# A nanobody against a cupin domain from Polyangium

The surface this nanobody covers is a patch of beta strands and neighbouring loops, where glycines and hydrophobic side chains lie among polar and charged ones. It belongs to a cupin domain-containing protein from Polyangium, of which the sequence here may be just one domain.

The target: MQIVAMSIPPGGDIGREQHKRVEQVFFLVEGEGNVVLNGVASPFRPGDVVFVTAGVRHNFINTGKTPLKLYTLYAPPNHIRGRVQQTKAQAQADRQDEAFGEQVR

The starting nanobody: QVQLVESGGGLVRTGGSLRLSCAASGSVRNFAVLKWYRQAPGLQREWIATILNNGKTSYASSVEGRFTGSRENEETVYLYLNNLEPEDTAVYYCEVEDMDDLRTYWGQGTQVTVSS

This is the structural model for those sequences.
């Protein structure tokens, strides 16, 4: 299980993502945002939980005036099964996690 | 391939108004996220507005109340600039995320110059 905390400034977003081998759960703690799942935008409010299954195209956008503060849980190394077949996509996801972690306030 | 063209920039006096447009062409599909940015000489690009395909809009505090985004259709979005100030002088860009190919597209920009 991997937990990442993120803080996205107004007008920012996580960036478009598609993780073919990873499932994620997003929890919004503070702020006002919108989630885009396969091109469909919906409100994302504190207390909301969004489950993103593998392969779903997603982005999270800060549409409020304060930082969007959220947690994400990756289908984690123990539930990802710590498999050796983790690929170039997983290596890219790990680098993205590090970048997001460094930007968390 | 998506091509974006910003237009509507120009020279105006302080207090003036302009309407910028962002028009998409090529193999355009419904955009989920369209953003406006601006970049003044020597400064970093600044986010100013977001317009989502569900009708949600949001604005940077520096332009809120003066700038209004409006989506006319799947291919054209306007940004109305009112009560312009010299500090609004910049090249204005639109950015779209195409959910079909997961790419972000930018236009070449349109210059807005606000004189005293």
């Amino acid at each position: 299980m991997q937990i990442v905390a993120m803080s996205i400034p107004p007008g920012g977003d996580i960036g478009r993502e598609q993780h073919k081998r990873v499932e994620q759960v997003f929890f919004l703690v503070e702020g006002e945002g919108n989630v885009v799942l396969n091109g469909v935008a919906s409100p994302f409010r504190p207390g909301d939980v969004v489950f993103v299954t593998a392969g779903v195209r997603h982005n999270f956008i800060n549409t409020g005036k304060t930082p969007l503060k959220l947690y994400t849980l990756y289908a984690p190394p123990n539930h990802i099964r710590g498999r050796v077949q983790q690929t170039k996509a997983q290596a890219q996801a790990d680098r993205q996690d590090e970048a997001f972690g460094e930007q968390v306030r | 391939q998506v091509q974006l063209v910003e237009s509507g920039g120009g020279l105006v006096r302080t207090g003036g108004s302009l309407r910028l447009s962002c028009a998409a062409s090529g193999s355009v599909r419904n955009f989920a996220v369209l953003k406006w940015y601006r970049q003044a000489p020597g400064l970093q690009r600044e986010w100013i507005a977001t317009i989502l395909n569900n009708g949600k809009t949001s604005y940077a505090s520096s332009v809120e109340g003066r700038f209004t985004g409006s989506r006319e259709n799947e291919e054209t979005v306007y940004l109305y600039l009112n009560n312009l100030e010299p500090e609004d002088t910049a090249v204005y860009y639109c950015e779209v995320e195409d959910m079909d190919d997961l790419r972000t597209y930018w236009g070449q920009g349109t210059q807005v110059t606000v004189s005293s």

All structures and binding outcomes here are predictions, with no affinity measurements behind them. Residues are numbered sequentially along each chain, without an antibody numbering scheme. Each trial mutates the best design so far and is compared with it.

## Contacts from the three CDR loops

What happens when the binder takes Lys35Arg in CDR1, Ser58Arg in CDR2 and Asp100Phe in CDR3 together? It is predicted to bind far more weakly. Originally, Lys35 forms a salt bridge with the target's Asp13 and a hydrogen bond to its Gly11 backbone, Ser58 rests against its Thr63, and Asp100 makes a backbone hydrogen bond to its Arg57. The variant has no reliable placement. Three larger side chains may crowd the interface, but none can be blamed individually.

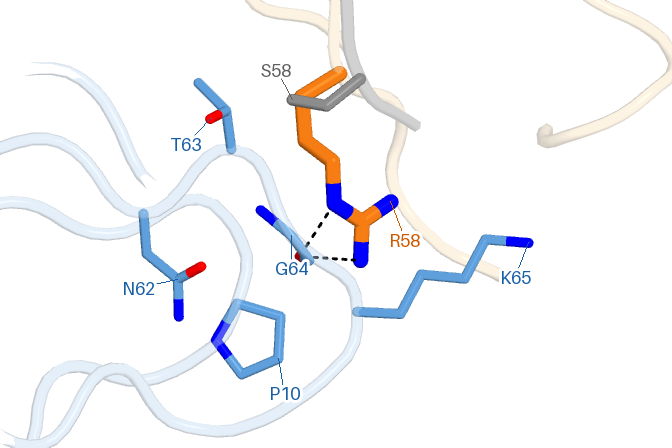
Ser58Arg near the target's Pro10, Thr63 and Lys65, with the old side chain gray, the new one orange and target residues blue. Each close-up shows one of several predicted models, with close polar atoms joined by dashes; a bond that most other predictions lack is treated as absent in the text.

What does Asp100Gly do alone? Predicted binding is essentially unchanged, and the starting design stays. The backbone hydrogen bond to the target's Arg57 dwindles to a glancing contact, which suggests that neither this bond nor the acidic side chain contributes much here.

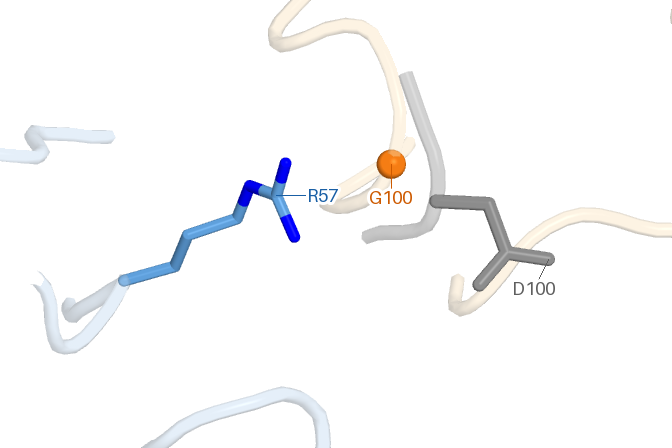
Asp100Gly beside the target's Arg57.

## CDR2 and the target's backbone

How does Asn54Val, in CDR2, fare? The variant is predicted to bind more weakly. Asn54 both lies against the target's Ala41 and hydrogen bonds to its backbone. Valine keeps the packing but has no polar group for the bond. A new hydrogen bond from the binder's Thr104 to the target's Arg16 apparently does not compensate.

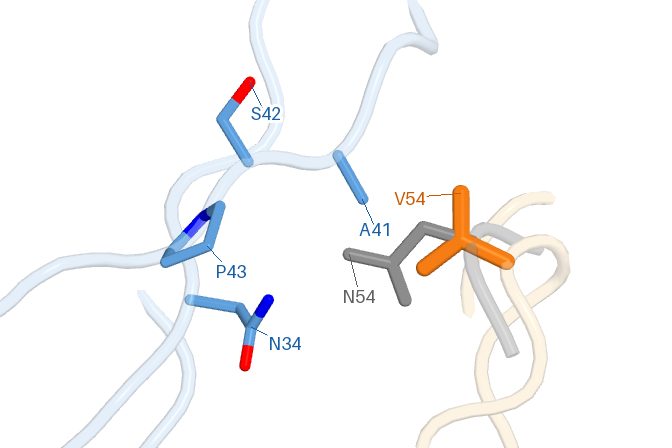
Asn54Val with the target's Asn34, Ala41, Ser42 and Pro43.

And Asn53Arg, one position earlier? Weaker binding is predicted here too. Asn53 hydrogen bonds to the backbone of the target's Gly39, which arginine only brushes. The binder's Ala32 also loses its packing against the target's Val36, and Met99 its packing against Arg57, so the longer side chain may unsettle neighbouring loops.

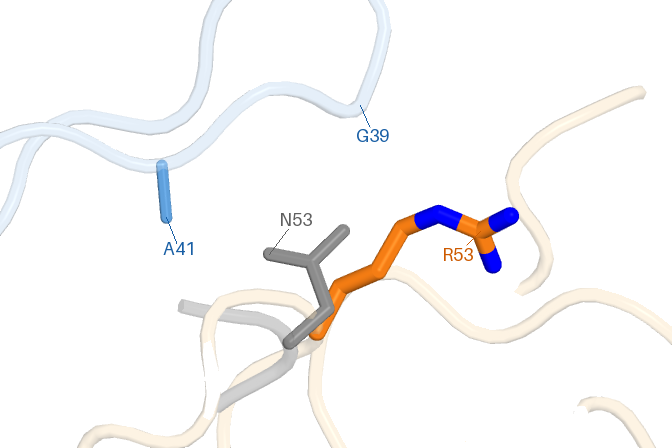
Asn53Arg with the target's Gly39 and Ala41.

What about Asn54Thr? This design is also predicted to bind more weakly. The hydrogen bond to the target's Ala41 disappears and little contact remains. Polarity alone seems insufficient: threonine's hydroxyl sits closer to the main chain than asparagine's amide and may not reach.

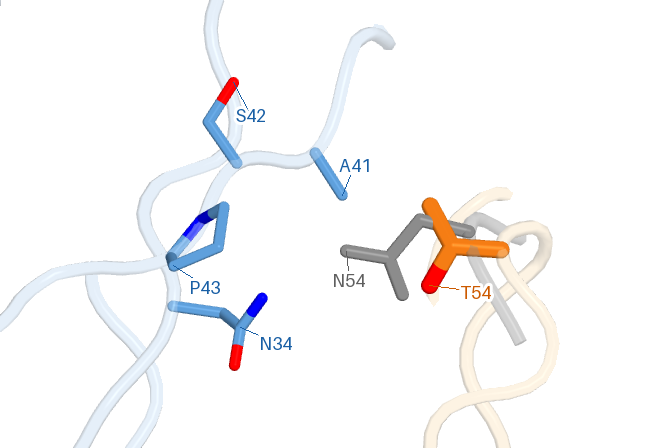
Asn54Thr with the target's Asn34, Ala41, Ser42 and Pro43.

## CDR3 and the side chains at 35 and 52

What follows from Glu97Met, Asp101Thr and Leu102Met, all in CDR3? The binder is predicted to bind more tightly, and this becomes the best design so far. Glu97 lay against the target's Arg16 and hydrogen bonded to its Asn59, whereas Met97 only grazes Gly15 and Asn59. Thr101 lightly touches the target's Arg57, where aspartate had no lasting partner. Met102 keeps leucine's packing against the target's Arg16 and Arg57, but loses the Gln18 contact and a backbone bond to Arg16. These thinner contacts do not explain the gain, which belongs to the three mutations together.

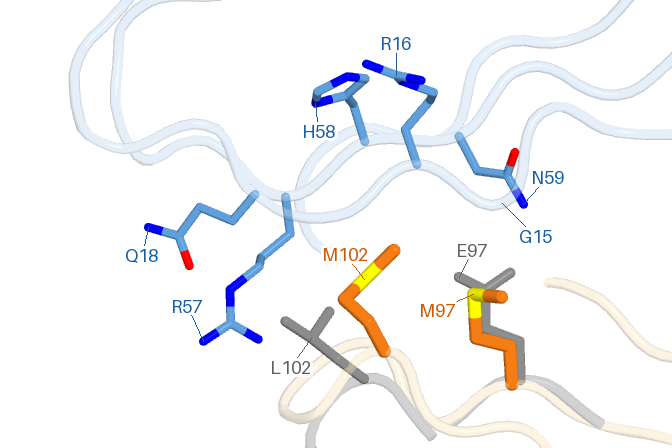
Leu102Met and Glu97Met among the target's Arg16, Gln18, Arg57 and Asn59.

With those carried forward, what does Lys35Ser do in CDR1? The prediction is weaker binding. Serine is short and uncharged, and both the salt bridge to the target's Asp13 and the bond to its Gly11 are lost. The nanobody adopts a different pose, with Ser35 hydrogen bonded to the target's Lys69, so the lysine probably helps fix the binder's orientation.

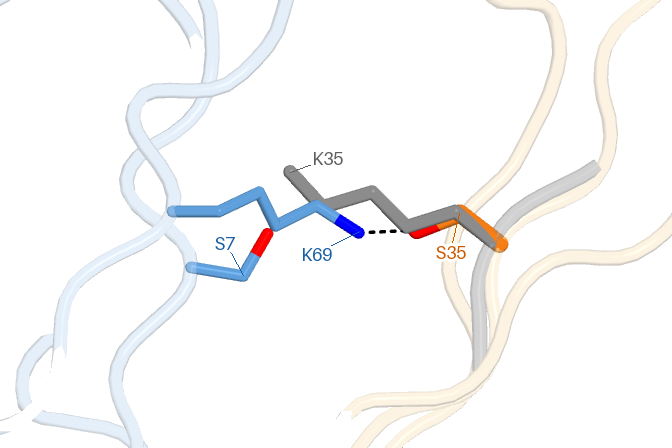
Lys35Ser with the target's Ser7 and Lys69, the old binder overlaid on the new pose.

How do Leu52Asp and Ser58Lys in CDR2 fare alongside Thr101Asp in CDR3? Much weaker binding is predicted. Leu52 had packed against the target's Asn34 and Ala41, Ser58 against Thr63, and Thr101 had skimmed Arg57. No dependable complex emerges afterwards. Putting charges at two uncharged packing sites is plausibly costly, though the trial cannot separate the mutations.

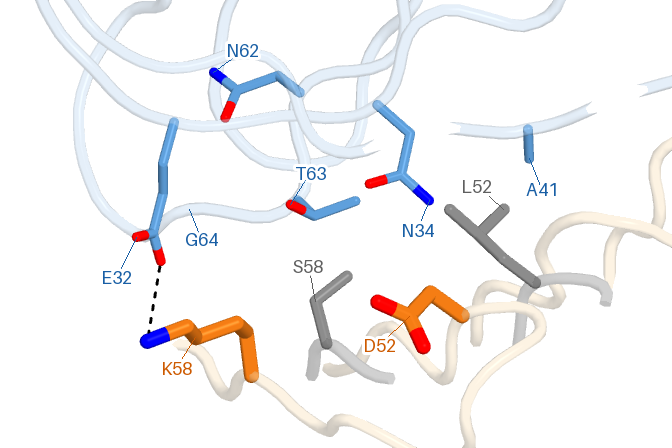
Ser58Lys and Leu52Asp near the target's Glu32, Asn34, Ala41 and Thr63.

What if Met102Leu restores the original CDR3 residue? The binder is predicted to bind more weakly. Leucine keeps the packing against the target's Arg16 and Arg57 and regains the backbone bond to Arg16, while the binder's Met97 and Thr104 also gain contacts with that arginine. The contacts therefore do not account for the loss, but this reversal does show that methionine is favored at 102 in this setting.

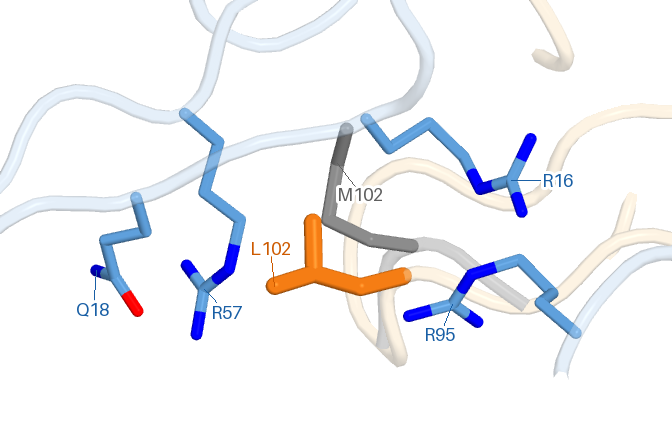
Met102Leu with the target's Arg16, Gln18, Arg57 and Arg95, the old binder overlaid on the new pose.

What does Leu52Trp do in CDR2? Predicted binding becomes far weaker, and the binder cannot be placed with confidence. Leucine fits against the target's Asn34 and Ala41, and that space probably cannot hold tryptophan's broad, rigid rings.

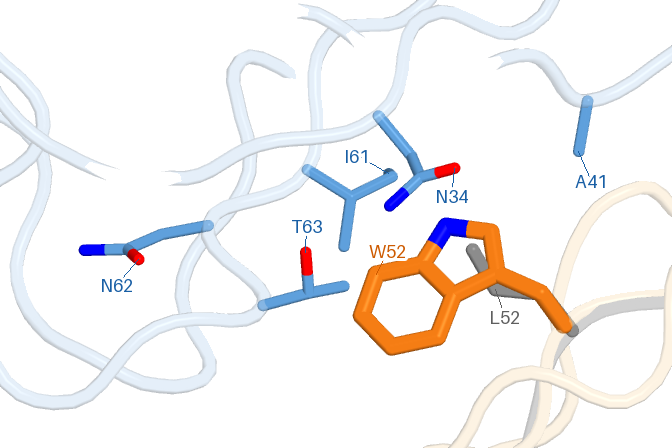
Leu52Trp near the target's Asn34, Ala41 and Ile61, the variant overlaid on the earlier design's pose.

## Polar and charged sites in CDR2 and CDR3

How does the binder respond to Lys56Gln in CDR2? It is predicted to bind more weakly. Lys56 forms a salt bridge with the target's Glu32 and lies along its Thr63. Glutamine gives up both for a hydrogen bond to the target's Asn34, seemingly a poor exchange for the charge pair.

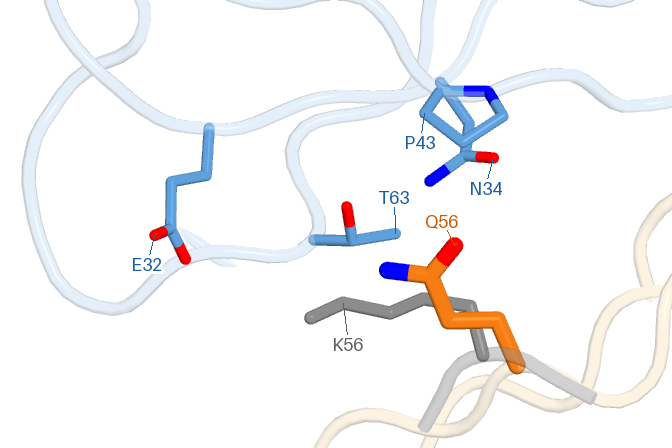
Lys56Gln with the target's Glu32, Asn34, Pro43 and Thr63.

Back at position 54, what comes of Asn54Phe? The variant is predicted to bind far more weakly, with no trustworthy pose. In the best design so far, Asn54 hydrogen bonds to the target's Asn34 as well as to the Ala41 backbone. A phenyl ring can make neither bond and may also be too large.

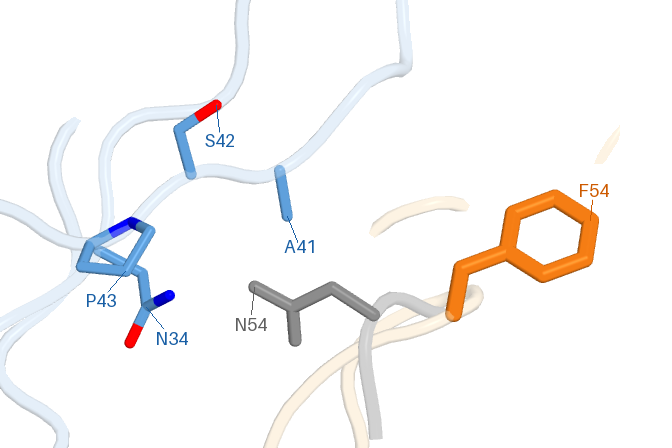
Asn54Phe with the target's Asn34, Ala41, Ser42 and Pro43.

What is the effect of Thr101Glu in CDR3? Binding is predicted to weaken. Threonine's light touch on the target's Arg57 is lost, and glutamate finds no stable partner, although the binder's Met102 gains contact with the target's Glu17. A nearby arginine does not guarantee a salt bridge, but these small shifts leave the cause uncertain.

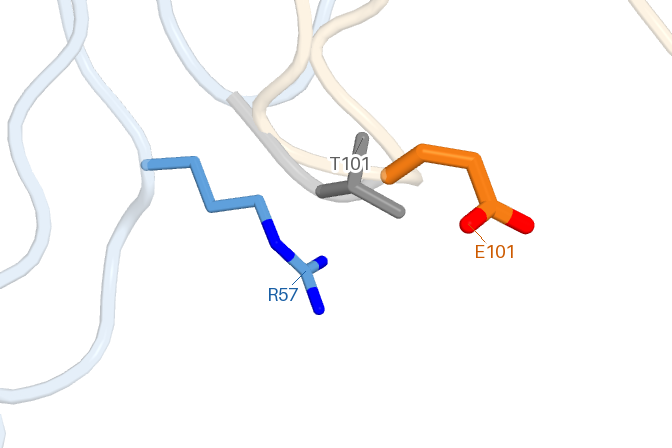
Thr101Glu near the target's Arg57.

And Asn54Tyr in CDR2? Again the prediction is far weaker binding, without a credible complex. Tyrosine has a hydroxyl, but at the far end of a ring it is probably misplaced for asparagine's bonds to the target's Asn34 and Ala41. Across the four replacements, losing the amide appears costly, and adding aromatic bulk more so.

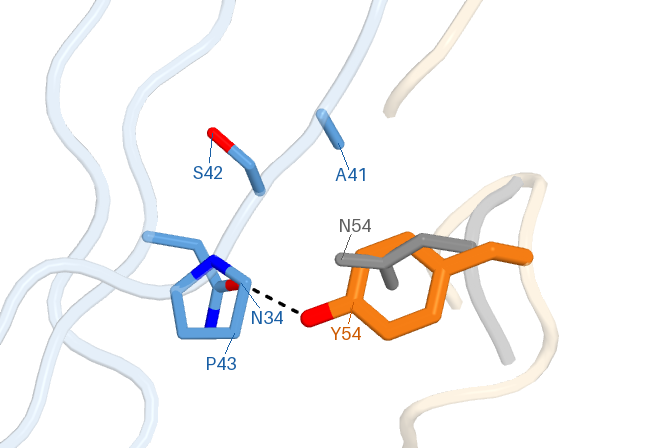
Asn54Tyr with the target's Asn34, Ala41, Ser42 and Pro43.

What does Met99Lys bring to CDR3? This variant is predicted to bind more tightly and becomes the best design so far. Met99 lay against the target's Val36, Gly39, Arg57 and His58, with a backbone bond to Arg57. Lysine keeps only the Gly39 contact. However, the binder's Met102 now reaches the target's Val36 and Asn38, and Met97 settles against its Asn59. The benefit may come from a rearranged loop, since the new charge forms no salt bridge.

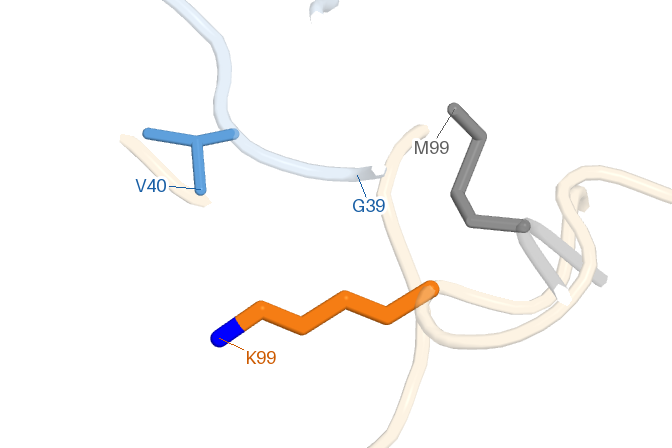
Met99Lys with the target's Gly39 and Val40, the old binder overlaid on the new pose.

## Around CDR1 and CDR2

With Lys99 retained, how do Ala32Leu in CDR1, Ser58Asp in CDR2 and Arg103Trp in CDR3 fare together? The design is predicted to bind much more weakly, and its placement is unresolved. Previously Ala32 sat against the target's Gly39, Ser58 met its Thr63, and Arg103 grazed its Arg16. Added bulk or the new acid could be responsible, and the trial cannot say which.

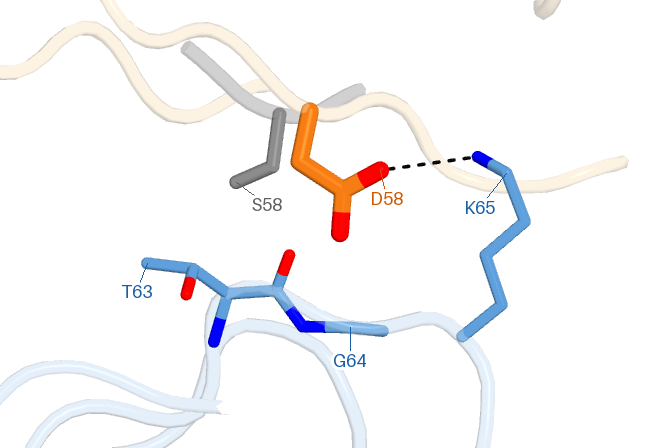
Ser58Asp near the target's Thr63, Gly64 and Lys65.

What about Phe31Ile in CDR1? Tighter binding is predicted, so it joins the best design so far. Neither side chain keeps contact with the target. Elsewhere, the binder's Ala32 leaves the target's Gly39, and its Glu95 comes near the target's similarly charged Asp13. Neither change explains the gain, which may reflect an indirect effect on loop shape.

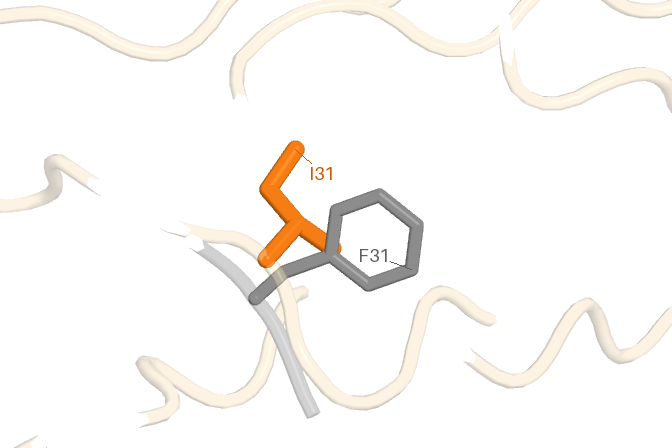
Phe31Ile, with no target residue near enough to be drawn.

What results from combining Lys35Ser in CDR1 with Thr50Trp and Lys56Arg in CDR2? Far weaker binding is predicted, with no convincing pose. Lys35 had engaged the target's Asp13 and Gly11, Thr50 had brushed Gly11, and Lys56 had met Glu32 and Thr63. Lys35Ser was already unfavorable alone, and tryptophan may add crowding, but the individual shares are unknown.

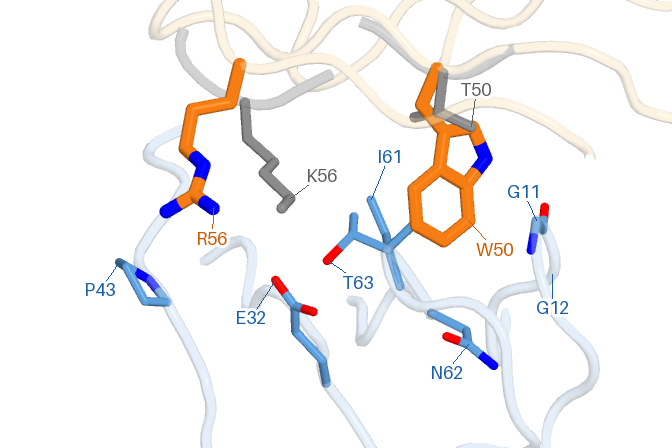
Thr50Trp and Lys56Arg near the target's Gly11, Glu32 and Thr63, the variant overlaid on the earlier design's pose.

What does Ser58Gly do in CDR2? The binder is predicted to bind more weakly. Serine's packing against the target's Thr63 fades to a faint touch, although the binder's Thr50 and Leu52 now contact that threonine. Even a small side chain seems useful here, and glycine may also loosen the backbone.

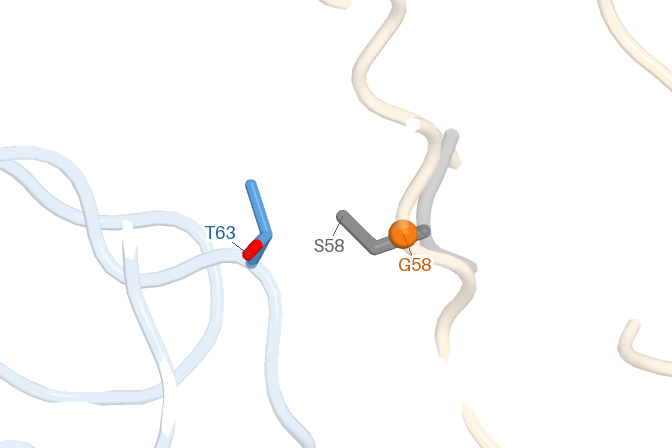
Ser58Gly beside the target's Thr63.

## The interface as a whole

The best design overall carries Phe31Ile, Glu97Met, Met99Lys, Asp101Thr and Leu102Met. It is predicted to bind far more tightly than the starting nanobody, with a confidently modelled interface.

Its sequence: QVQLVESGGGLVRTGGSLRLSCAASGSVRNIAVLKWYRQAPGLQREWIATILNNGKTSYASSVEGRFTGSRENEETVYLYLNNLEPEDTAVYYCEVMDKDTMRTYWGQGTQVTVSS

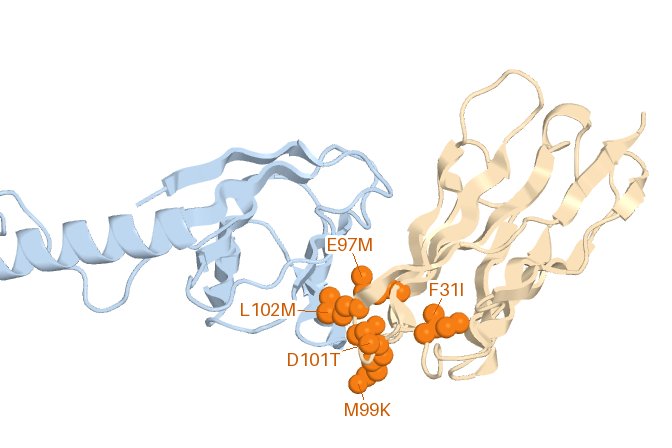
The whole final complex, with the target pale blue, the binder pale orange and side chains that differ from the start as orange spheres.

For this target, the predictions favor lysines at binder positions 35 and 56, paired with the target's Asp13 and Glu32. They favor asparagines at 53 and 54 for hydrogen bonds to the target's Gly39 and Ala41 backbone, a medium-sized leucine at 52, and a small serine at 58 against the target's Thr63. The binder's Val33 on the target's Ile61, Trp47 on Pro10 and Gly11, and Glu64 paired with Lys65 persist, though no trial tests them.

In CDR3, the predictions favor flexible methionine at 102, which finally spans the target's surface from Arg16 and Arg57 to Val36 and Asn38, together with lysine at 99 and threonine at 101. Met97 accompanies these but is never tested alone. Isoleucine is preferred to phenylalanine at 31, despite making no lasting contact.

The changes they disfavor are large aromatic rings at 52 or 54, loss of either asparagine or either charge-paired lysine, glycine at 58 and glutamate at 101.